The target is a proteophosphoglycan from Sphingomonadales, possibly a single domain of it.

Target sequence: MPYEPPPELSGLSLAEIAELAAARKLPPVAQWEPAHVDDSHMRIAADGRWFHEDGEIRRPAMVRAFAALLTRDKEGRHWLVTPSQKLSIEVEDAAFIAVDLKREGSDIAFRLNTDDLVIAGPDHPIRSHGDPDTPALYLRVRNGTEARLNRSTYAQLVEIALENEELAVTSGGASFPLVPA

Starting binder sequence: MISNDLKLLLFYLIKFANHPEYFDPDMFMEVVSDSEEEDLDKLGISPSDSVETIIERVIEFYEKNIKR

Folding the sequences together gives this model.
């Protein structure tokens, strides 16, 4: 069947979002032990656009396919991992951008620029970084990578946090402060 | 000279040549279907060809023209 992006979050229940996230077919990049290290000649700009050498990769399906190969090691370096090679990739801020969210009950789901759906929780925590007055917010995605919340998604999450007169949100049975410690 | 999208498709396909179970057929066919007829002619393929035929022709093109 041809690729179809998931529906907008507003048209989905959290149960449907969880089903779609679980149905995502991802290459098992963590299981591969590639013999060769090389450079992809790719970079991910801070706004989430992908480039190969001098050309922007504009097709969402291509971005999505390459993004499925991403890992981030404990030193903060990003790699595209294939069965035979581990290819370096420059990432200016975060590998993904969170572009929308939906709160339902005690859970918060995010949509990424790659059409990945992620429910925040212990396996996908939200963390803050930088200036306590204007922190950057990140969501853990997979294999060490993170999504930077864009401006509108950040504003939506702050609105949720302020409902409880605190700068924190709850999802997946865990609480995530939106200001650095 | 083929389009940048087809070059990236060749790159992706060759990395997964021995692991077709992780091949993303939706992305692959989207790029092929949207490609210029001139570029597809250089590869010797058509959107109506079987996926297996397209893969074989693309690998042959890479080995002959792009491999370093």
């Amino acid at each position: 069947m041809p690729y179809e992006p998931p529906p907008e979050l507003s048209g989905l229940s959290l149960a449907e979002i969880a089903e779609l996230a679980a149905a995502r077919k991802l290459p098992p990049v963590a299981q591969w032990e590639p013999a060769h290290v090389d450079d992809s000649h790719m970079r991910i700009a801070a706004d989430g656009r992908w480039f190969h050498e001098d050309g922007e990769i504009r097709r969402p399906a291509m971005v999505r396919a390459f993004a499925a190969l991403l890992t981030r090691d404990k030193e903060g370096r990003h790699w595209l991992v294939t069965p035979s090679q581990k290819l370096s990739i420059e990432v200016e801020d975060a590998a993904f951008i969170a572009v929308d969210l939906k709160r339902e009950g005690s859970d918060i789901a995010f949509r990424l620029n790659t059409d990945d759906l992620v429910i925040a929780g212990p396996d996908h925590p939200i963390r803050s970084h930088g200036d306590p007055d204007t922190p950057a917010l990140y969501l853990r995605v997979r294999n060490g990578t993170e999504a930077r919340l864009n401006r509108s998604t950040y504003a939506q999450l702050v609105e949720i946090a302020l409902e409880n007169e605190e700068l924190a949100v709850t999802s997946g049975g865990a609480s995530f402060p939106l200001v650095p410690a | 000279m083929i389009s940048n999208d087809l070059k990236l498709l060749l790159f992706y396909l060759i990395k997964f040549a021995n692991h077709p179970e992780y091949f993303d057929p939706d992305m692959f066919m989207e790029v092929v279907s949207d490609s210029e007829e001139e570029d597809l002619d250089k590869l010797g393929i058509s959107p109506s060809d079987s996926v297996e035929t397209i893969i074989e022709r693309v690998i042959e093109f890479y080995e002959k023209n792009i491999k370093r």

All structures and outcomes here are computed rather than measured, so real binding may differ.

The first round applies Leu9Trp + Tyr12Asn + Asp24Ala to the binder, and predicted binding is weaker. Neither this variant nor the starting design is placed reliably on the target, so contacts cannot explain the difference. The starting design remains the running best.

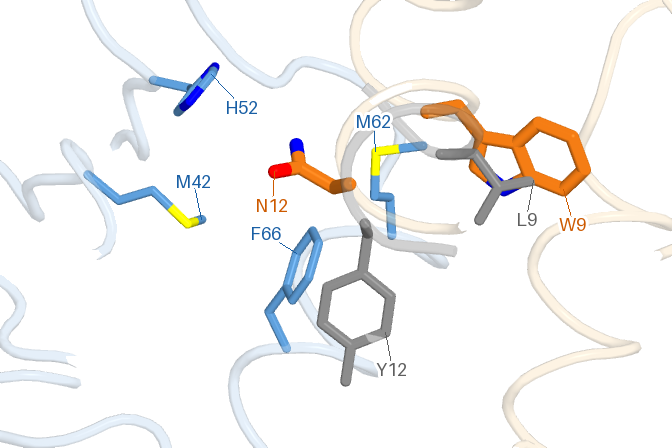
Tyr12Asn and Leu9Trp near target Met42, His52, Met62 and Phe66, with the old binder overlaid on the new pose; old side chains are gray, new ones orange and target residues blue. Only one of the repeated predictions is pictured each time, with dashes for its possible hydrogen bonds; only those that persist from model to model count as bonds in the text.

Asp5Ser + Met27Trp + Glu30Asp underperforms in silico. The changes span the binder's first two helices, but there is still no dependable binding geometry in which to interpret them.

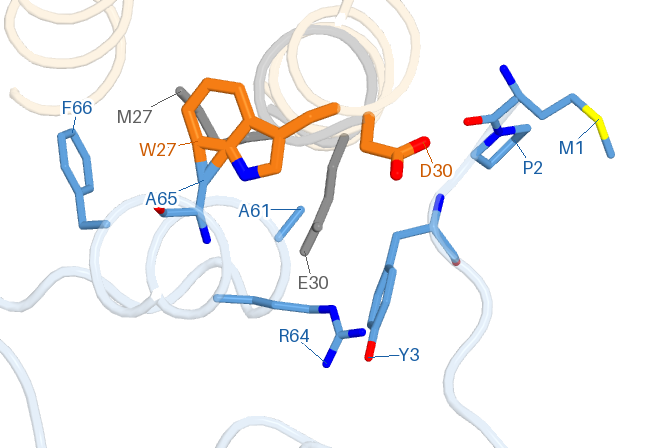
Met27Trp and Glu30Asp near target Tyr3, Ala61, Arg64 and Ala65, with the old binder overlaid on the new pose.

With Asp5Glu, predicted affinity is essentially unchanged. The acid in the first helix grows by one methylene, the binder's placement stays uncertain, and the change is not kept.

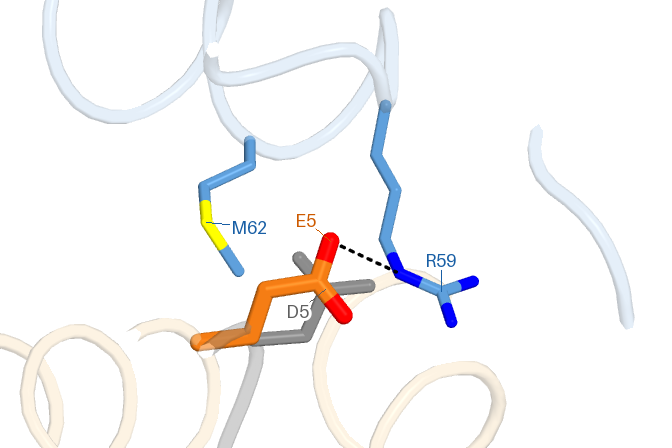
Asp5Glu beside target Arg59 and Met62.

Phe23Tyr comes next, and the modelled interface improves, giving a new running best. This binder loop residue gains a hydroxyl but makes no consistent contact with the target, so no direct interaction accounts for the benefit.

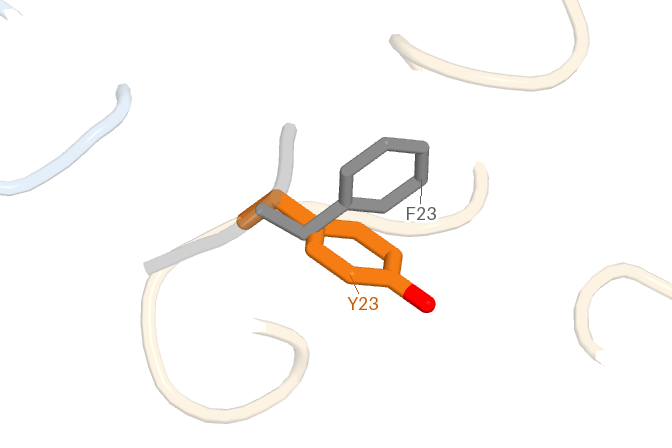
Phe23Tyr, with the old binder overlaid on the new pose and no target residue near enough to draw.

With Ile14Leu + Asp34Glu + Glu36Pro, predicted affinity rises, and all three are carried forward. In the binder's second helix, Asp34 lay against target Arg59 alone. Glu34 also reaches target Pro60 and Ala61 and hydrogen bonds to the backbone of Ala61 and Met62. These sit at the start of a helix, where exposed amide groups suit a carboxylate.

Binder Pro36 gains a contact with target Arg59, while position 14 has no steady partner before or after. Elsewhere, binder Tyr22 meets target Pro83 and binder Val31 meets target Ala61, as binder Phe16 leaves target Trp32 and Pro83. Glu34 is a plausible contributor, although this round does not isolate it.

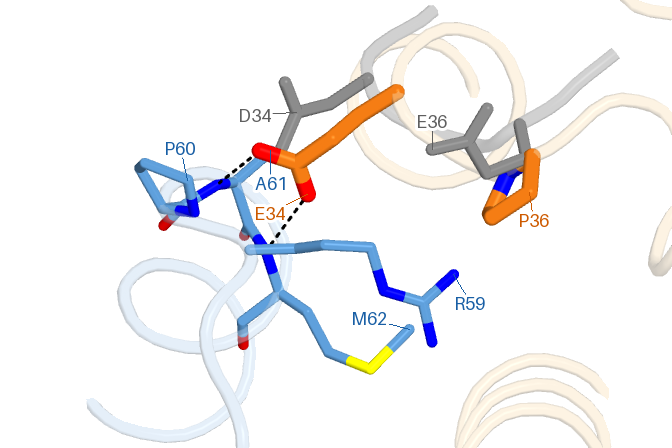
Asp34Glu and Glu36Pro beside target Arg59, Pro60, Ala61 and Met62.

Leu9Ile makes predicted binding weaker. Leucine in the binder's first helix rests on target Met62, whereas isoleucine only grazes it. The binder shifts, gaining some contacts but losing others, including that of its Tyr22 with target Pro83. Branching nearer the backbone probably fits this spot less well, and leucine stays.

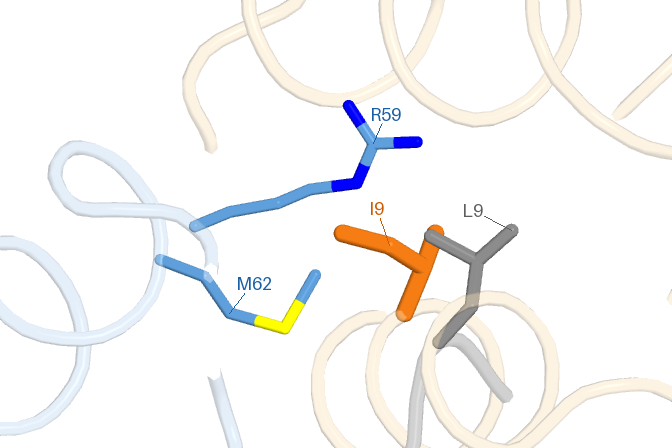
Leu9Ile beside target Arg59 and Met62.

Ser35Ala outperforms the running best in silico and is adopted. The serine, in the loop after the binder's second helix, only brushed target Arg59, and alanine has no lasting target contact. The contacts leave this gain unexplained.

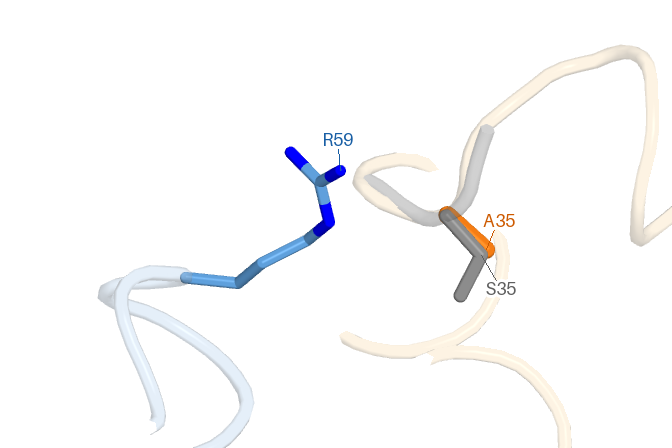
Ser35Ala near target Arg59.

After Phe16Leu + Val31Thr + Pro36Arg, the modelled interface deteriorates sharply, and the set is dropped. The binder no longer has a reliable placement. Previously its Phe16 lay on target Leu69, its Val31 on target Ala61 and Met62, and its Pro36 on target Arg59. A hydroxyl in a nonpolar contact or a positive charge beside arginine could each be costly, but their effects cannot be separated.

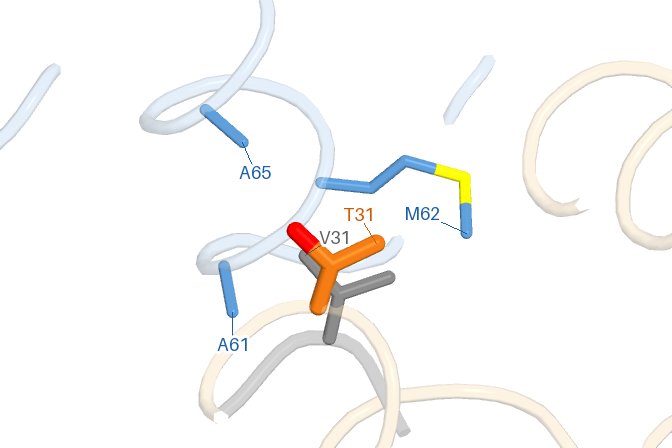
Val31Thr near target Ala61, Met62 and Ala65.

With Leu8Tyr, predicted affinity falls steeply. Leucine in the binder's first helix nestles against target His52, Ile57 and Met62. Tyrosine keeps these partners, adds target Phe66 and hydrogen bonds to His52, so lost contacts are not the explanation. The larger, more polar ring may be hard to accommodate, and leucine is retained.

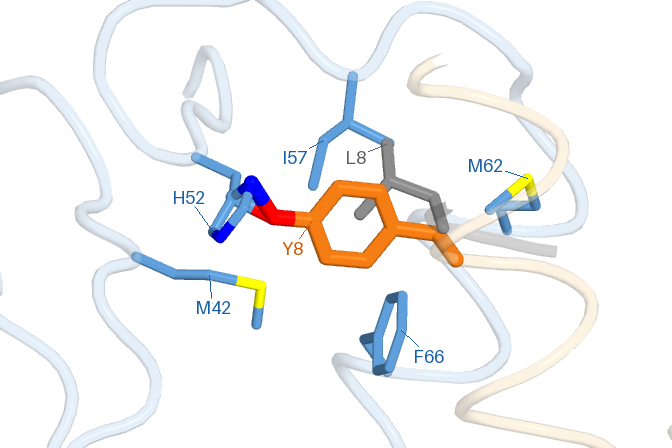
Leu8Tyr among target Met42, His52, Ile57, Met62 and Phe66.

Phe11Tyr leaves predicted binding about the same and is not adopted. Either ring extends from the binder's first helix to target Phe66 and Leu87, suggesting that the aromatic surface does the work and the hydroxyl is merely tolerated.

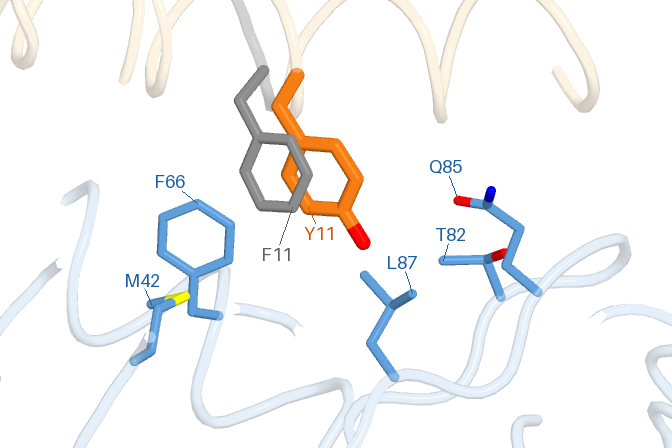
Phe11Tyr near target Phe66, Thr82 and Leu87.

Glu34Asp, a reversion, underperforms in silico. The shorter acid keeps its hydrogen bond to the backbone of target Ala61, but loses the one to Met62 and the packing against Arg59 and Pro60. Binder Leu9 and Val31 also lose contacts. Glutamate stays, and its extra reach appears to matter.

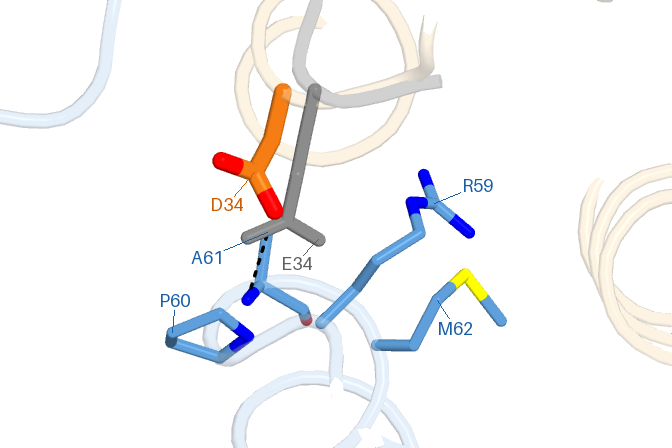
Glu34Asp beside target Arg59, Pro60, Ala61 and Met62.

For Tyr22Trp + Asp24Glu + Glu34Asp, predicted binding is much weaker. In the binder loop, Trp22 keeps target Trp32 and Pro83 but loses Pro28, while either acid at position 24 touches target Lys25. Binder Asp34 now only rests on target Ala61, with neither backbone hydrogen bond. The loss exceeds that of Glu34Asp alone, which suggests that the loop changes add a cost in this combination. None is kept.

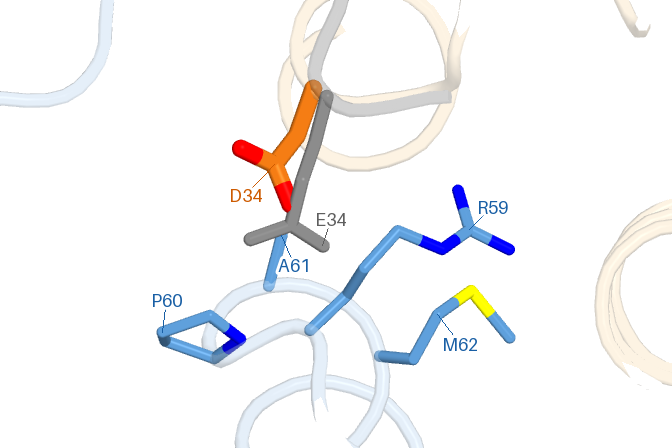
Glu34Asp within the triple change, beside target Arg59, Pro60, Ala61 and Met62.

Leu9Tyr + Glu30Asp + Pro36Val underperforms heavily in silico and is discarded. The original binder residues touched target Met62, Tyr3 and Arg59, respectively, but the variant cannot be positioned with confidence. Crowding at binder position 9 and a loop freed from proline's constraint are possible causes, neither tested alone.

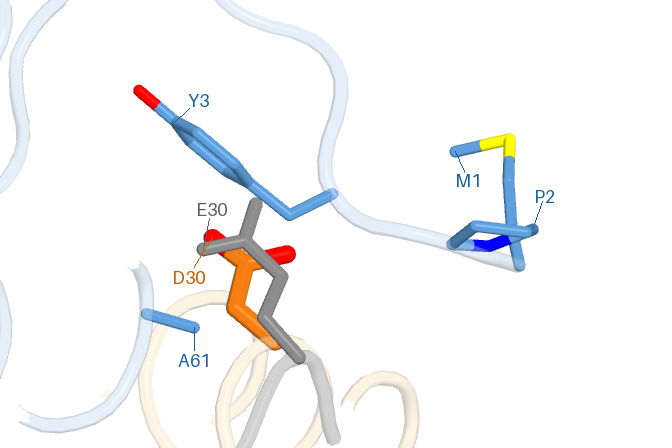
Glu30Asp near target Met1, Pro2, Tyr3 and Ala61.

With Glu34Ile, the modelled interface deteriorates. Isoleucine leans on target Tyr3 and Ala61, but its side chain cannot accept hydrogen bonds from the target backbone. Taken with the aspartate result, this suggests that the site favors both length and a polar tip. Binder Glu34 remains.

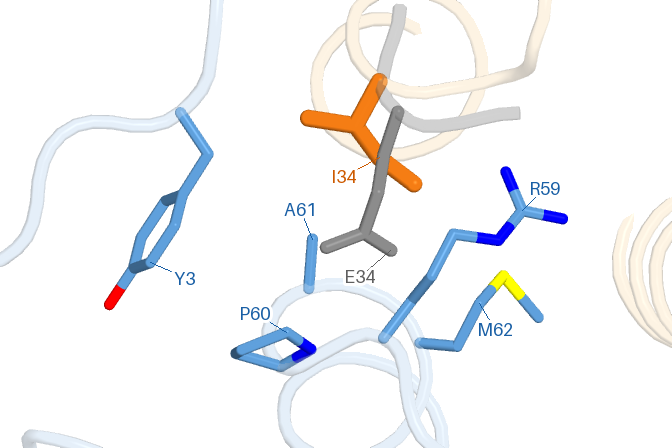
Glu34Ile near target Tyr3, Arg59, Pro60, Ala61 and Met62.

Lys15Gln makes predicted binding much stronger and joins the running best. Lysine in the binder's first helix hydrogen bonded to target Gln85, whereas glutamine settles against target Thr82. Binder Phe11 now also reaches Thr82, and binder Tyr23 meets target Pro27, although contacts from binder Tyr12, Phe16 and Met27 are lost. A shorter, neutral side chain may be easier to bury against this target strand, outweighing the missing hydrogen bond.

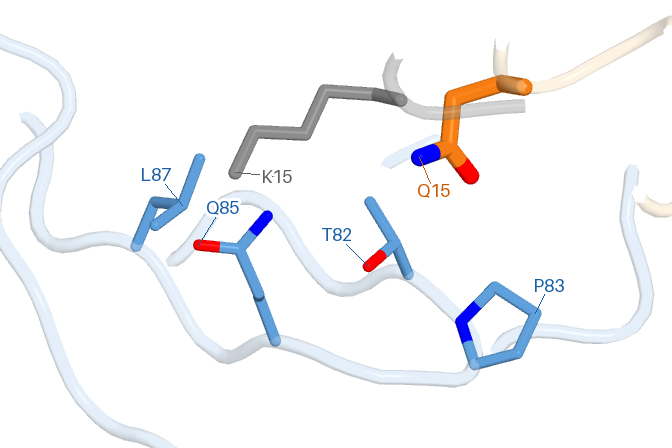
Lys15Gln beside target Thr82, Pro83, Gln85 and Leu87.

After Asp5Glu + Leu9Ile + Tyr22Glu, predicted affinity falls, and the running best stands. Binder Glu5 keeps the salt bridge to target Arg59 but not the packing, and binder Ile9 scarcely reaches target Met62. Binder Glu22 hydrogen bonds to target Trp32 while giving up Pro28 and Pro83. Leu9Ile is a likely contributor, since it was unfavorable alone in an earlier design.

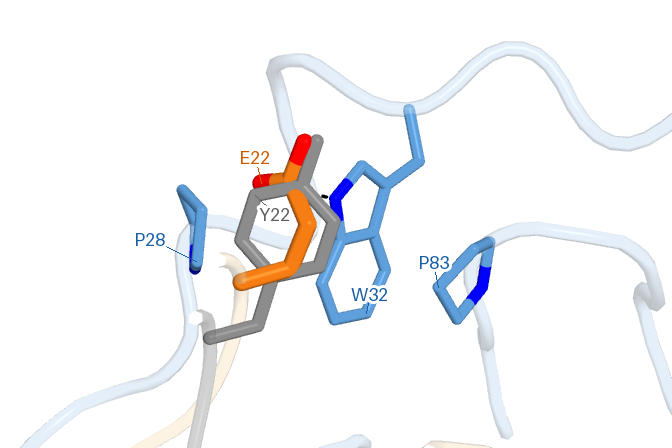
Tyr22Glu within the triple change, beside target Pro28, Trp32 and Pro83.

With Leu8Phe + Phe11Val + Glu30Asp, the modelled interface deteriorates severely, and none is retained. Binder Phe8 keeps target His52 and Ile57 but trades Phe66 for Met62. Binder Val11 only skims target Phe66, where phenylalanine covered Phe66, Thr82 and Leu87. Binder Asp30 touches target Tyr3, losing glutamate's contact with Ala61 and salt bridge to Arg64. Both the nonpolar and the ionic losses could contribute.

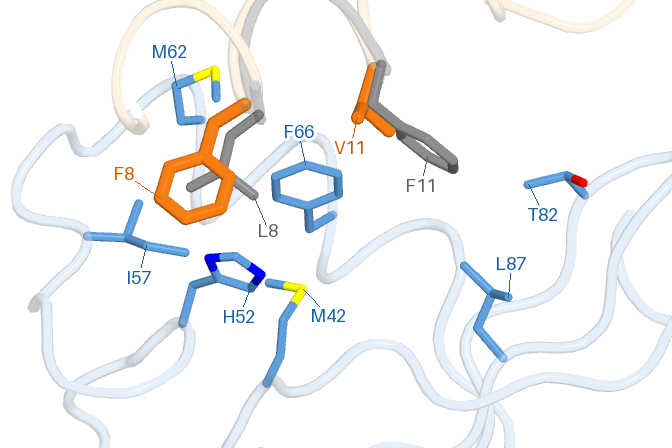
Leu8Phe and Phe11Val among target His52, Ile57, Met62, Phe66, Thr82 and Leu87.

Tyr22Glu alone leaves predicted affinity about level and is not carried forward. Glutamate still lies against target Trp32 but loses tyrosine's contacts with Pro28 and Pro83, which therefore seem dispensable here. This points to the other changes as the source of the loss in Asp5Glu + Leu9Ile + Tyr22Glu.

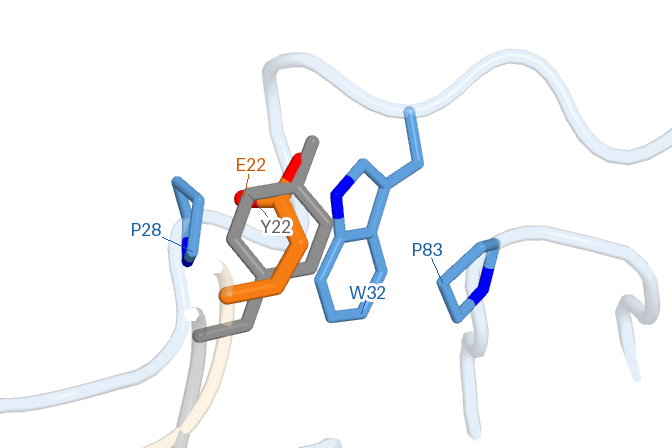
Tyr22Glu beside target Pro28, Trp32 and Pro83.

The best design overall carries Ile14Leu + Lys15Gln + Phe23Tyr + Asp34Glu + Ser35Ala + Glu36Pro. Its interface is confidently modelled, and its predicted binding is much stronger than that of the starting design.

Final binder sequence: MISNDLKLLLFYLLQFANHPEYYDPDMFMEVVSEAPEEDLDKLGISPSDSVETIIERVIEFYEKNIKR

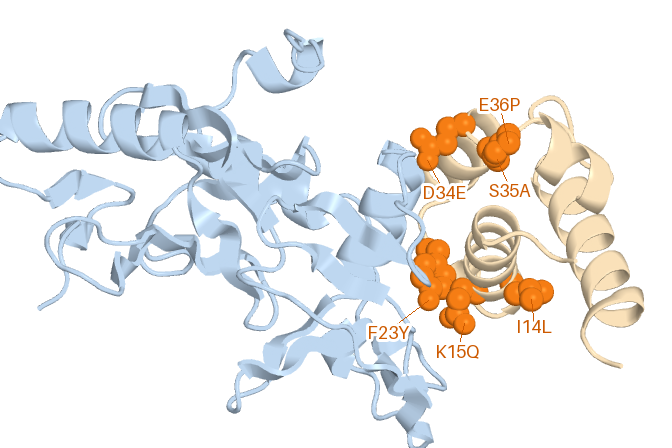
The final complex, with the target pale blue, the binder pale orange and side chains that differ from the start as orange spheres.

Against this target, the predictions favor a binder whose first helix presents a closely fitted nonpolar face: Leu8 against target His52, Ile57 and Phe66, Leu9 against target Met62, and phenylalanine or tyrosine at position 11 against target Phe66 and Leu87. At binder position 15, beside target Thr82, they strongly prefer neutral glutamine to lysine. In the second helix they favor Glu34, long enough to hydrogen bond to the backbone of both target Ala61 and Met62.

Around these, the best model places binder Val31 on target Ala61 and Met62, binder Asp5 and Pro36 at target Arg59, and binder Glu30 at target Arg64, though their individual worth is not established. Binder Tyr23 and Ala35 are favored for unclear reasons, and position 22 tolerates glutamate. The predictions argue against tyrosine at binder position 8, isoleucine at 9, and aspartate or isoleucine at 34, even where such a change brings new contacts.